# Shaping a minibinder for a spirochete acylphosphatase

The target, an acylphosphatase from Spirochaetota: MLAKSYIVTGRVQGVGFRWFVLGRARSLDITGWVRNLPDGSVEVRAEGSEAALESLESLLEKGPAGSMVRDVQSRPSSASERYHDFDITY

The starting binder, 89 residues long: MSLKEAAAKLLKDDPEAKAAFEEMLRVKAEMRRGSSARSAALRVKELELMQRIVNRFKEKFPDYKINEENVLPDAIDDAMFALVKEAAQ

The two are predicted to dock like this:
């Protein structure tokens, strides 16, 4: 069980990015959240298996149709196990 | 009017969308408290409620151009958060 945080930059707000991440994270059995940041980026906190997080990272690099992902910055986070699902937050 | 502003207006003014929104809040709260075993049923309910709001949006605001399927649900989530934040004041 690993935990990572991601900052996704580019044209990633107003393009359905959060709903895209929500569906994909849930199908990968990832817990955590996704939110828009005031600077135009999207932040994701994800807890899951190493394989699930690798799949999520590939999906974040692609993004949904209509987006243009410039960069995906990742960093380790501490696993807390207090998340029981994945949701959009603010 | 922006997509988010139109979604907020729908959630406030349309009885069917408002009812779905209120039930969505209950579902989301239950998902945060529940185990992973209950999450699958709650996820299905959440998707059904979101689809209901999306359908009402398209009926009330047919002139909005929505090119990608996730764009409107994102905007509805933004509107929901804004309304919840507003009510907490």
């Amino acid at each position: 069980m690993l935990a990572k945080s991601y900052i996704v930059t580019g044209r990633v707000q107003g393009v359905g990015f959060r709903w895209f991440v929500l569906g994909r994270a849930r199908s990968l059995d990832i817990t955590g959240w996704v939110r828009n940041l005031p600077d135009g980026s999207v932040e994701v906190r994800a807890e899951g298996s190493e394989a699930a997080l690798e799949s999520l990272e590939s999906l974040l690099e692609k993004g949904p149709a209509g987006s243009m992902v410039r960069d995906v910055q990742s960093r380790p986070s501490s696993a807390s196990e207090r998340y029981h699902d994945f949701d959009i937050t603010y | 009017m922006s997509l988010k502003e139109a979604a907020a207006k729908l959630l406030k003014d349309d009885p069917e969308a408002k009812a779905a929104f209120e039930e969505m809040l209950r579902v989301k709260a239950e998902m945060r408290r529940g185990s992973s075993a209950r999450s699958a049923a709650l996820r299905v309910k959440e998707l059904e409620l979101m689809q209901r709001i999306v359908n009402r949006f398209k009926e009330k605001f047919p002139d909005y151009k929505i090119n990608e399927e996730n764009v409107l649900p994102d905007a509805i989530d933004d509107a929901m958060f804004a309304l919840v934040k507003e009510a907490a004041q």

The site centers on a target helix carrying F17, R18, W19, F20 and R26. Loops flank it, with V15, G16, P64 and A65 on one side and the tail bearing D85, D87, I88 and Y90 on the other. The binder meets this surface mainly with its third and fourth helices and the loop between them.

Every structure here is modeled, so read each effect on binding as a prediction rather than a measurement. Each design is built on, and compared with, the current lead, which at first is the starting binder.

## Along the fourth helix

The first design changes F to N at position 81, where the binder's phenylalanine rests against target Y90. Think of this replacement as a predicted upgrade to binding. N81 still touches Y90, while binder D77 gains contact with target I88 and the backbone of binder D78 gains a hydrogen bond to Y90. A small polar side chain may let the helix settle more comfortably against the target's tail. This design becomes the current lead.

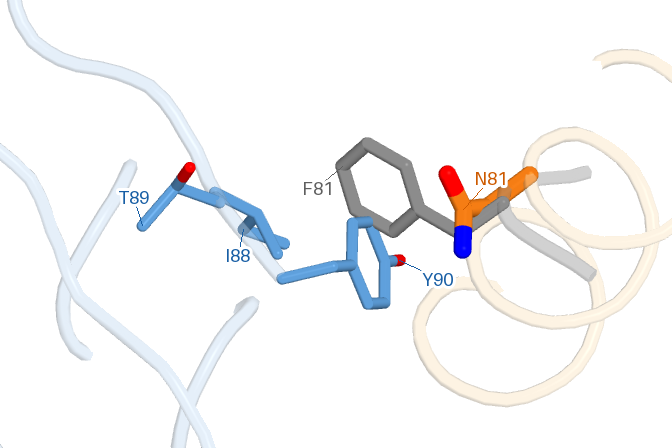
F to N at position 81 near target I88, T89 and Y90, with the old side chain in gray, the new one in orange and target residues in blue. Only one of the repeated predictions is pictured each time, with dashes for its possible hydrogen bonds; a bond that most other predictions lack is treated as absent in the text.

Next come N to H at position 70 and N to Q at position 81. The binder's N70 lies against target G16, W19 and F20, and its N81 against Y90. Basically, the pair pushes predicted binding far downward. Both new residues keep those neighbors, and Q81 adds a hydrogen bond to the target backbone at I88. However, binder D74 loses its hydrogen bonds to the backbone of target F17 and R18, and the backbone of binder D77 loses its bond to Y90. This design cannot tell us which replacement is responsible.

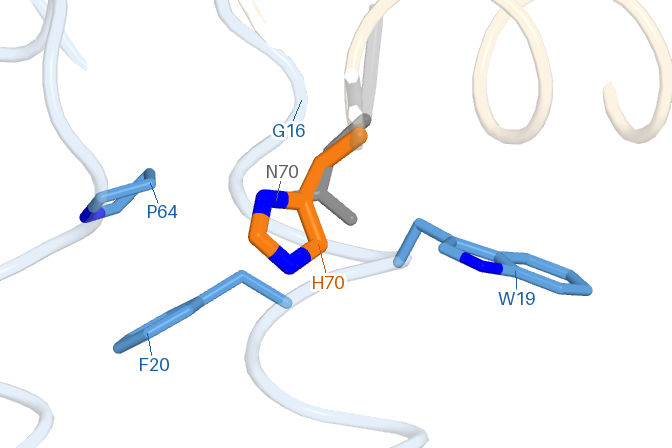
N to H at position 70, with target G16, W19, F20 and P64.

## Around target R26 and W19

On the binder's third helix, E46 forms a salt bridge with target R26, though it also sits near the like charge of target D87. With E to Y at position 46, the modeled grip on the target loosens dramatically. No dependable bound arrangement emerges, so there are no new contacts to read. Tyrosine is bulky and neutral, and the lost attraction to R26 probably outweighs any relief from D87.

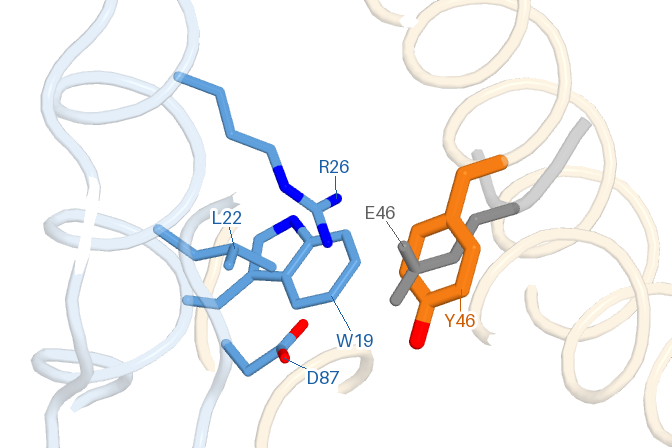
E to Y at position 46, with target W19, L22, R26 and D87.

Binder P73 leans on the ring of target W19. Carrying P to A at position 73, the binder is about unchanged in predicted binding relative to the current lead. Alanine touches W19 too, which suggests that a compact side chain is enough here and proline's ring is optional. The lead keeps its proline.

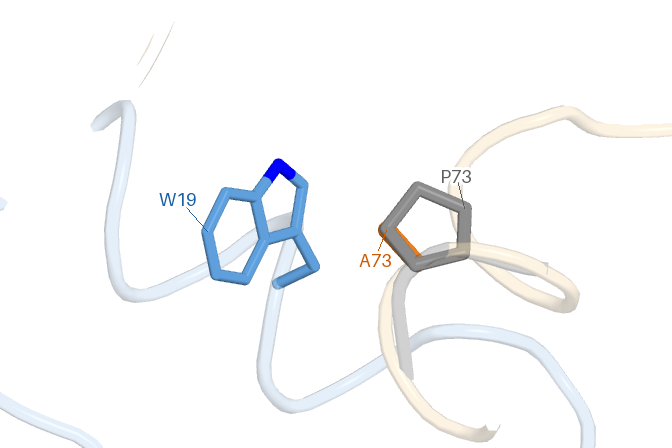
P to A at position 73, beside target W19.

Another design changes E to M at position 46, the binder's salt-bridge partner for target R26. Think of it as a major downgrade to predicted binding. The placement of the binder again becomes uncertain. Methionine is slimmer and more flexible than tyrosine, so the shared problem is more likely the missing negative charge than bulk.

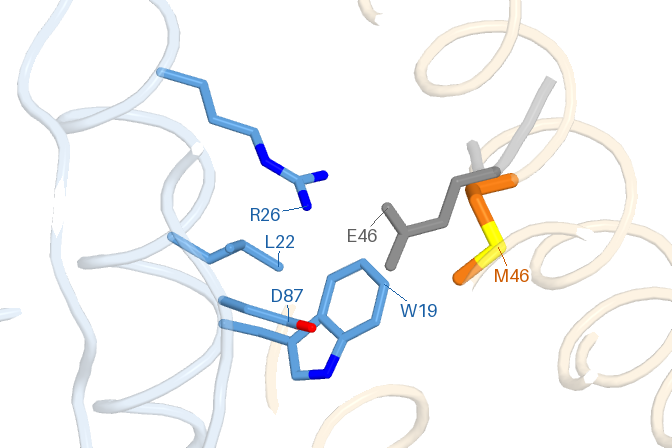
E to M at position 46, with target W19, L22, R26 and D87.

## The middle of the interface and the target's tail

Binder D77 touches target I88 and hydrogen bonds to Y90 through both side chain and backbone. The replacement here is D to V at position 77. Basically, it sends expected binding steeply downward, and the complex has no reliable modeled arrangement. Valine's side chain cannot hydrogen bond, and its branched shape is a poor fit for helices, so either could contribute.

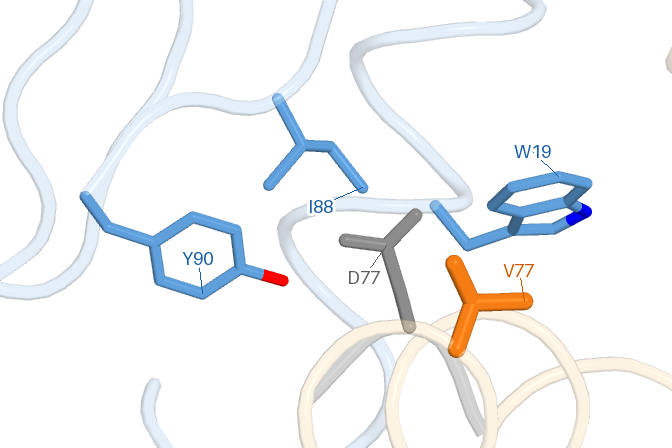
D to V at position 77, overlaid on the earlier design's pose, with target W19, I88 and Y90.

Binder D74 nestles against target G16, R18 and W19, hydrogen bonds to the backbone of F17, R18 and W19, and forms a salt bridge with R18. With D to Y at position 74, the predicted grip loosens severely, leaving no trustworthy binding position. The first turn of a helix exposes backbone NH groups that welcome a small negative group. Aspartate seems to cap the target helix this way, a job that a large neutral ring is ill suited to.

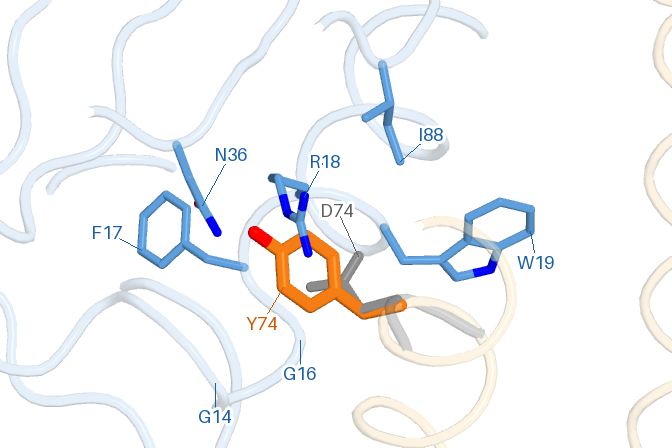
D to Y at position 74, overlaid on the earlier design's pose, with target G14, G16, F17, R18, W19, N36 and I88.

Binder N81 sits against target Y90. Carrying N to L at position 81, the binder is greatly impaired in predicted binding next to the current lead. Leucine still meets Y90, binder R32 gains a salt bridge with target D87, and binder D74 adds hydrogen bonds to G16 and R18. But binder D77 loses its hydrogen bonds to Y90, and binder N70 slips off target F20. Since leucine and phenylalanine both trail asparagine, this spot appears to prefer a small polar group despite its aromatic neighbor.

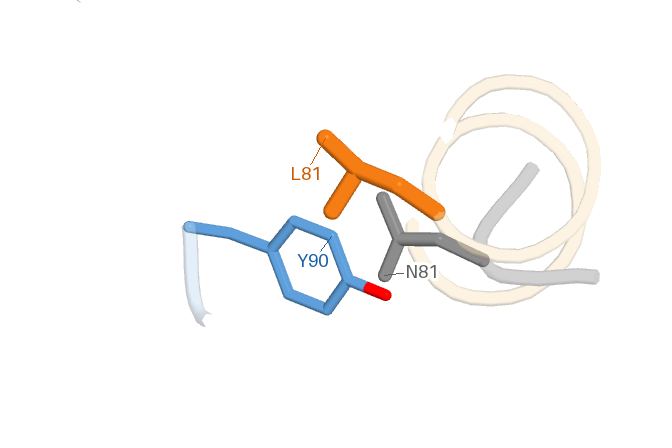
N to L at position 81, beside target Y90.

Binder M50 lies against target W19, and the next design changes M to W at position 50. Think of this as a large predicted downgrade. The modeled binder finds no convincing seat on the target. A flexible methionine can mold itself to W19, whereas a second rigid double ring may simply not fit.

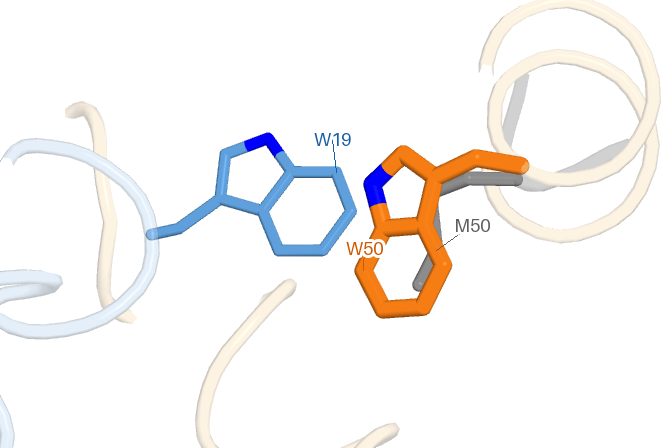
M to W at position 50, overlaid on the earlier design's pose, beside target W19.

## The binder's loop and the helix that follows

This design combines E to N at position 68 with N to H at position 70. The binder's E68 touches target A65 and G66, and its N70 touches G16, W19 and F20. Basically, the combination moves predicted binding upward. N68 hydrogen bonds to the target backbone at V15 and A65, and H70 keeps the neighbors that asparagine had, although binder D74 loses its bonds to the backbone of F17, R18 and W19. Tying the binder's loop to the target's loops may compensate, but the credit cannot be divided between the replacements. Both carry forward in the new lead.

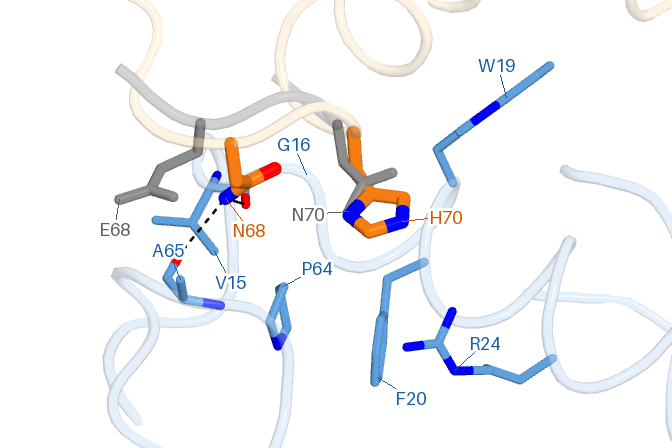
E to N at position 68 and N to H at position 70, with target V15, G16, W19, F20, R24, P64 and A65.

Now N to Q at position 81, the residue facing target Y90, is tried alone. The variant's computed grip loosens sharply. Q81 still reaches Y90, but binder D77 leaves target I88 and the backbone of binder D78 loses its bond to Y90, the very contacts that arrived with asparagine. One extra methylene seems enough to disturb this corner. It may also explain the earlier result when glutamine was paired with H70.

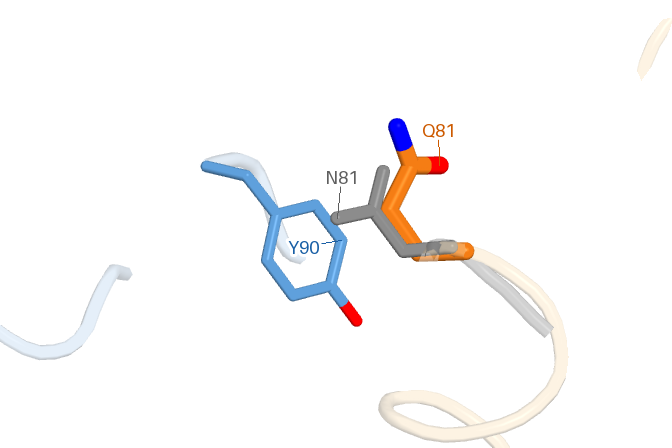
N to Q at position 81, beside target Y90.

The next replacement is P to V at position 73, where the binder's proline contacts target W19. Carrying it, the binder is predicted to be heavily impaired relative to the current lead, with no well-defined docking. Alanine was tolerated on an earlier lead, so losing proline is an unlikely cause. Valine's branching may crowd W19 or strain the helix.

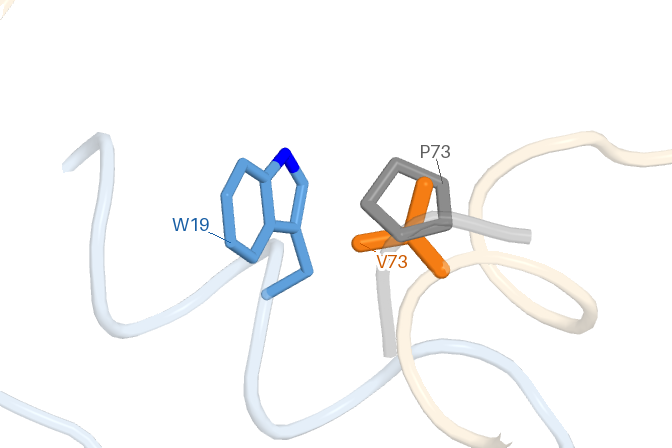
P to V at position 73, beside target W19.

Another design pairs H to V at position 70 with D to L at position 77. Binder H70 covers target G16, W19 and F20, while binder D77 touches I88 and hydrogen bonds to Y90. Think of the pair as a steep downgrade to expected binding. The bound arrangement is too uncertain to interpret. Losing the polar group at 77 would echo the valine result there, but either replacement could contribute.

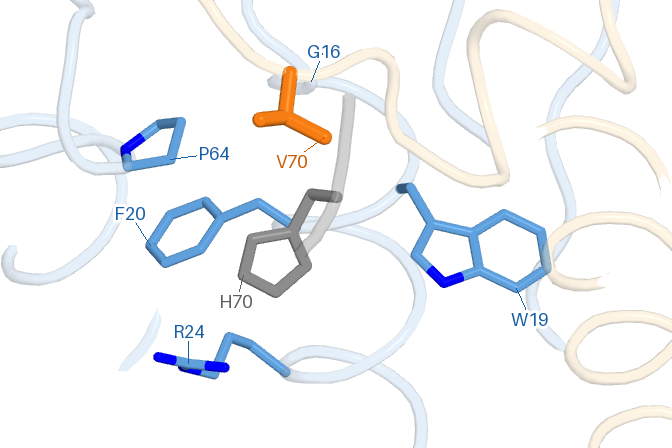
H to V at position 70, overlaid on the earlier design's pose, with target G16, W19, F20, R24 and P64.

## Polar contacts at the rim

Binder R43 forms a salt bridge with target D85 and lies against target R26 despite their like charges. R to K at position 43 comes together with D to A at position 77, the binder residue engaging target I88 and Y90. Basically, these drive modeled binding a long way down. K43 only grazes R26 and D85, and A77 retains just the backbone bond to Y90, though binder D74 regains contact and a hydrogen bond with W19. Lysine keeps the charge but lacks arginine's broad, flat tip. That may matter, yet its effect is entangled with the loss of the aspartate.

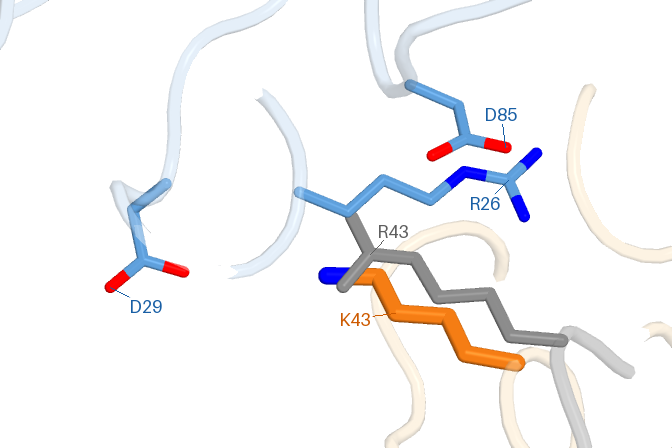
R to K at position 43, with target R26, D29 and D85.

Next are N to Q at position 68 and N to D at position 81. The binder's N68 bonds to the backbone of target V15 and A65, and its N81 touches Y90. The predicted grip of this variant loosens greatly. Q68 merely touches A65, without the hydrogen bonds. D81 stays against Y90 and binder D77 gains contact with W19, but the side chain of D77 and the backbone of binder D78 lose their bonds to Y90. Glutamine may be too long, and D81 may repel the binder's nearby aspartates; this design does not separate the two.

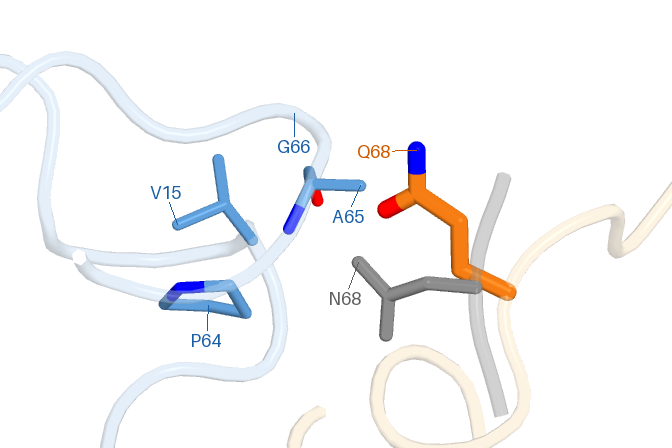
N to Q at position 68, with target V15, P64, A65 and G66.

## Facing target V15, F20 and A65

H to V at position 70 now appears by itself, replacing the binder ring that lies over target G16, W19 and F20. With valine there, the binder is impaired in predicted binding compared with the current lead. V70 touches the same residues, but binder N68 loses its bond to the V15 backbone and binder D77 loses contact with I88. Histidine's flat ring may seat the binder better on this aromatic patch. The drop is milder than when leucine at 77 came along, suggesting that leucine added harm of its own.

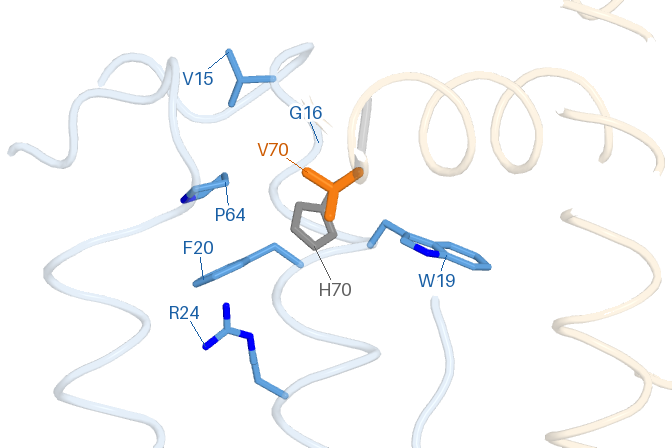
H to V at position 70, with target V15, G16, W19, F20, R24 and P64.

Loop residue N67 of the binder has no consistent contact with the target, and this design changes N to L at position 67. Think of it as an upgrade to predicted binding. Leucine only brushes target V15 and A65. Elsewhere, binder D74 recovers its bonds to the backbone of F17 and R18, while binder K28 loses a salt bridge with target D87. Such light contact does not explain the gain well, so leucine may act by shaping the loop. This design becomes the current lead.

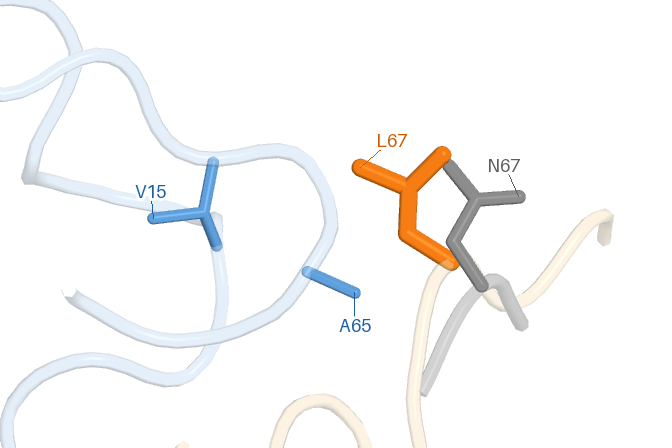
N to L at position 67, with target V15 and A65.

S to Y at position 39 is then combined with H to V at position 70. Binder S39 hardly reaches target D85, while binder H70 rests on G16, W19 and F20. Basically, the pair pushes expected binding downward. Y39 lies against D85 and hydrogen bonds to it, V70 adds target P64 to its neighbors, and binder D74 and D77 gain interactions with W19. Those extra contacts do not account for the decline. Valine at 70 was already unfavorable alone, so tyrosine's own effect remains unknown.

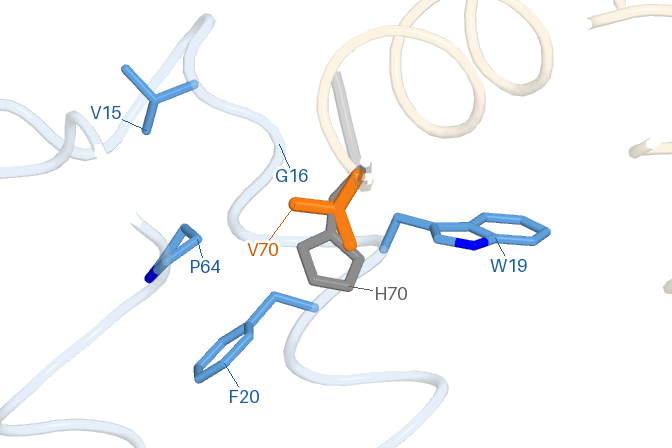
H to V at position 70, with target V15, G16, W19, F20 and P64.

## What this target wants

The best design overall carries N to L at position 67, E to N at position 68, N to H at position 70 and F to N at position 81. It is predicted to bind far better than the starting binder, and its interface is modeled with confidence.

Its sequence: MSLKEAAAKLLKDDPEAKAAFEEMLRVKAEMRRGSSARSAALRVKELELMQRIVNRFKEKFPDYKILNEHVLPDAIDDAMNALVKEAAQ

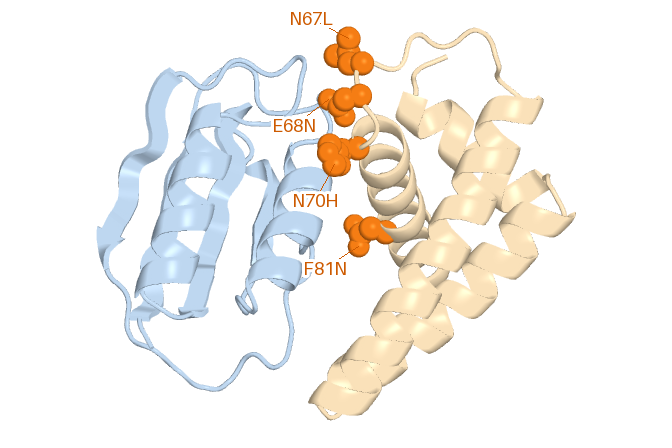
The final complex, with the target in pale blue, the binder in pale orange and side chains that differ from the start as orange spheres.

The predictions favor acidic binder residues facing the target's arginines: E46 for R26, and D74 for R18 and the exposed backbone beside it. Binder D78 also pairs with R18, though it was never varied, and binder R43 pairs with target D85, though it was changed only alongside another residue. Around target Y90, they favor short polar side chains, with aspartate at binder position 77 and neutral asparagine at 81.

Against target W19 and F20, the favored binder residues are a flexible methionine at 50, a compact proline or alanine at 73, and histidine over valine at 70. By target V15 and A65, the models favor leucine at 67 and an asparagine at 68 that reaches the target backbone, a replacement that arrived together with H70.

The predictions argue against swapping the acids at 46, 74 or 77 for hydrophobic or aromatic residues, crowding W19 with tryptophan at 50 or valine at 73, and putting a longer or greasier side chain at 81.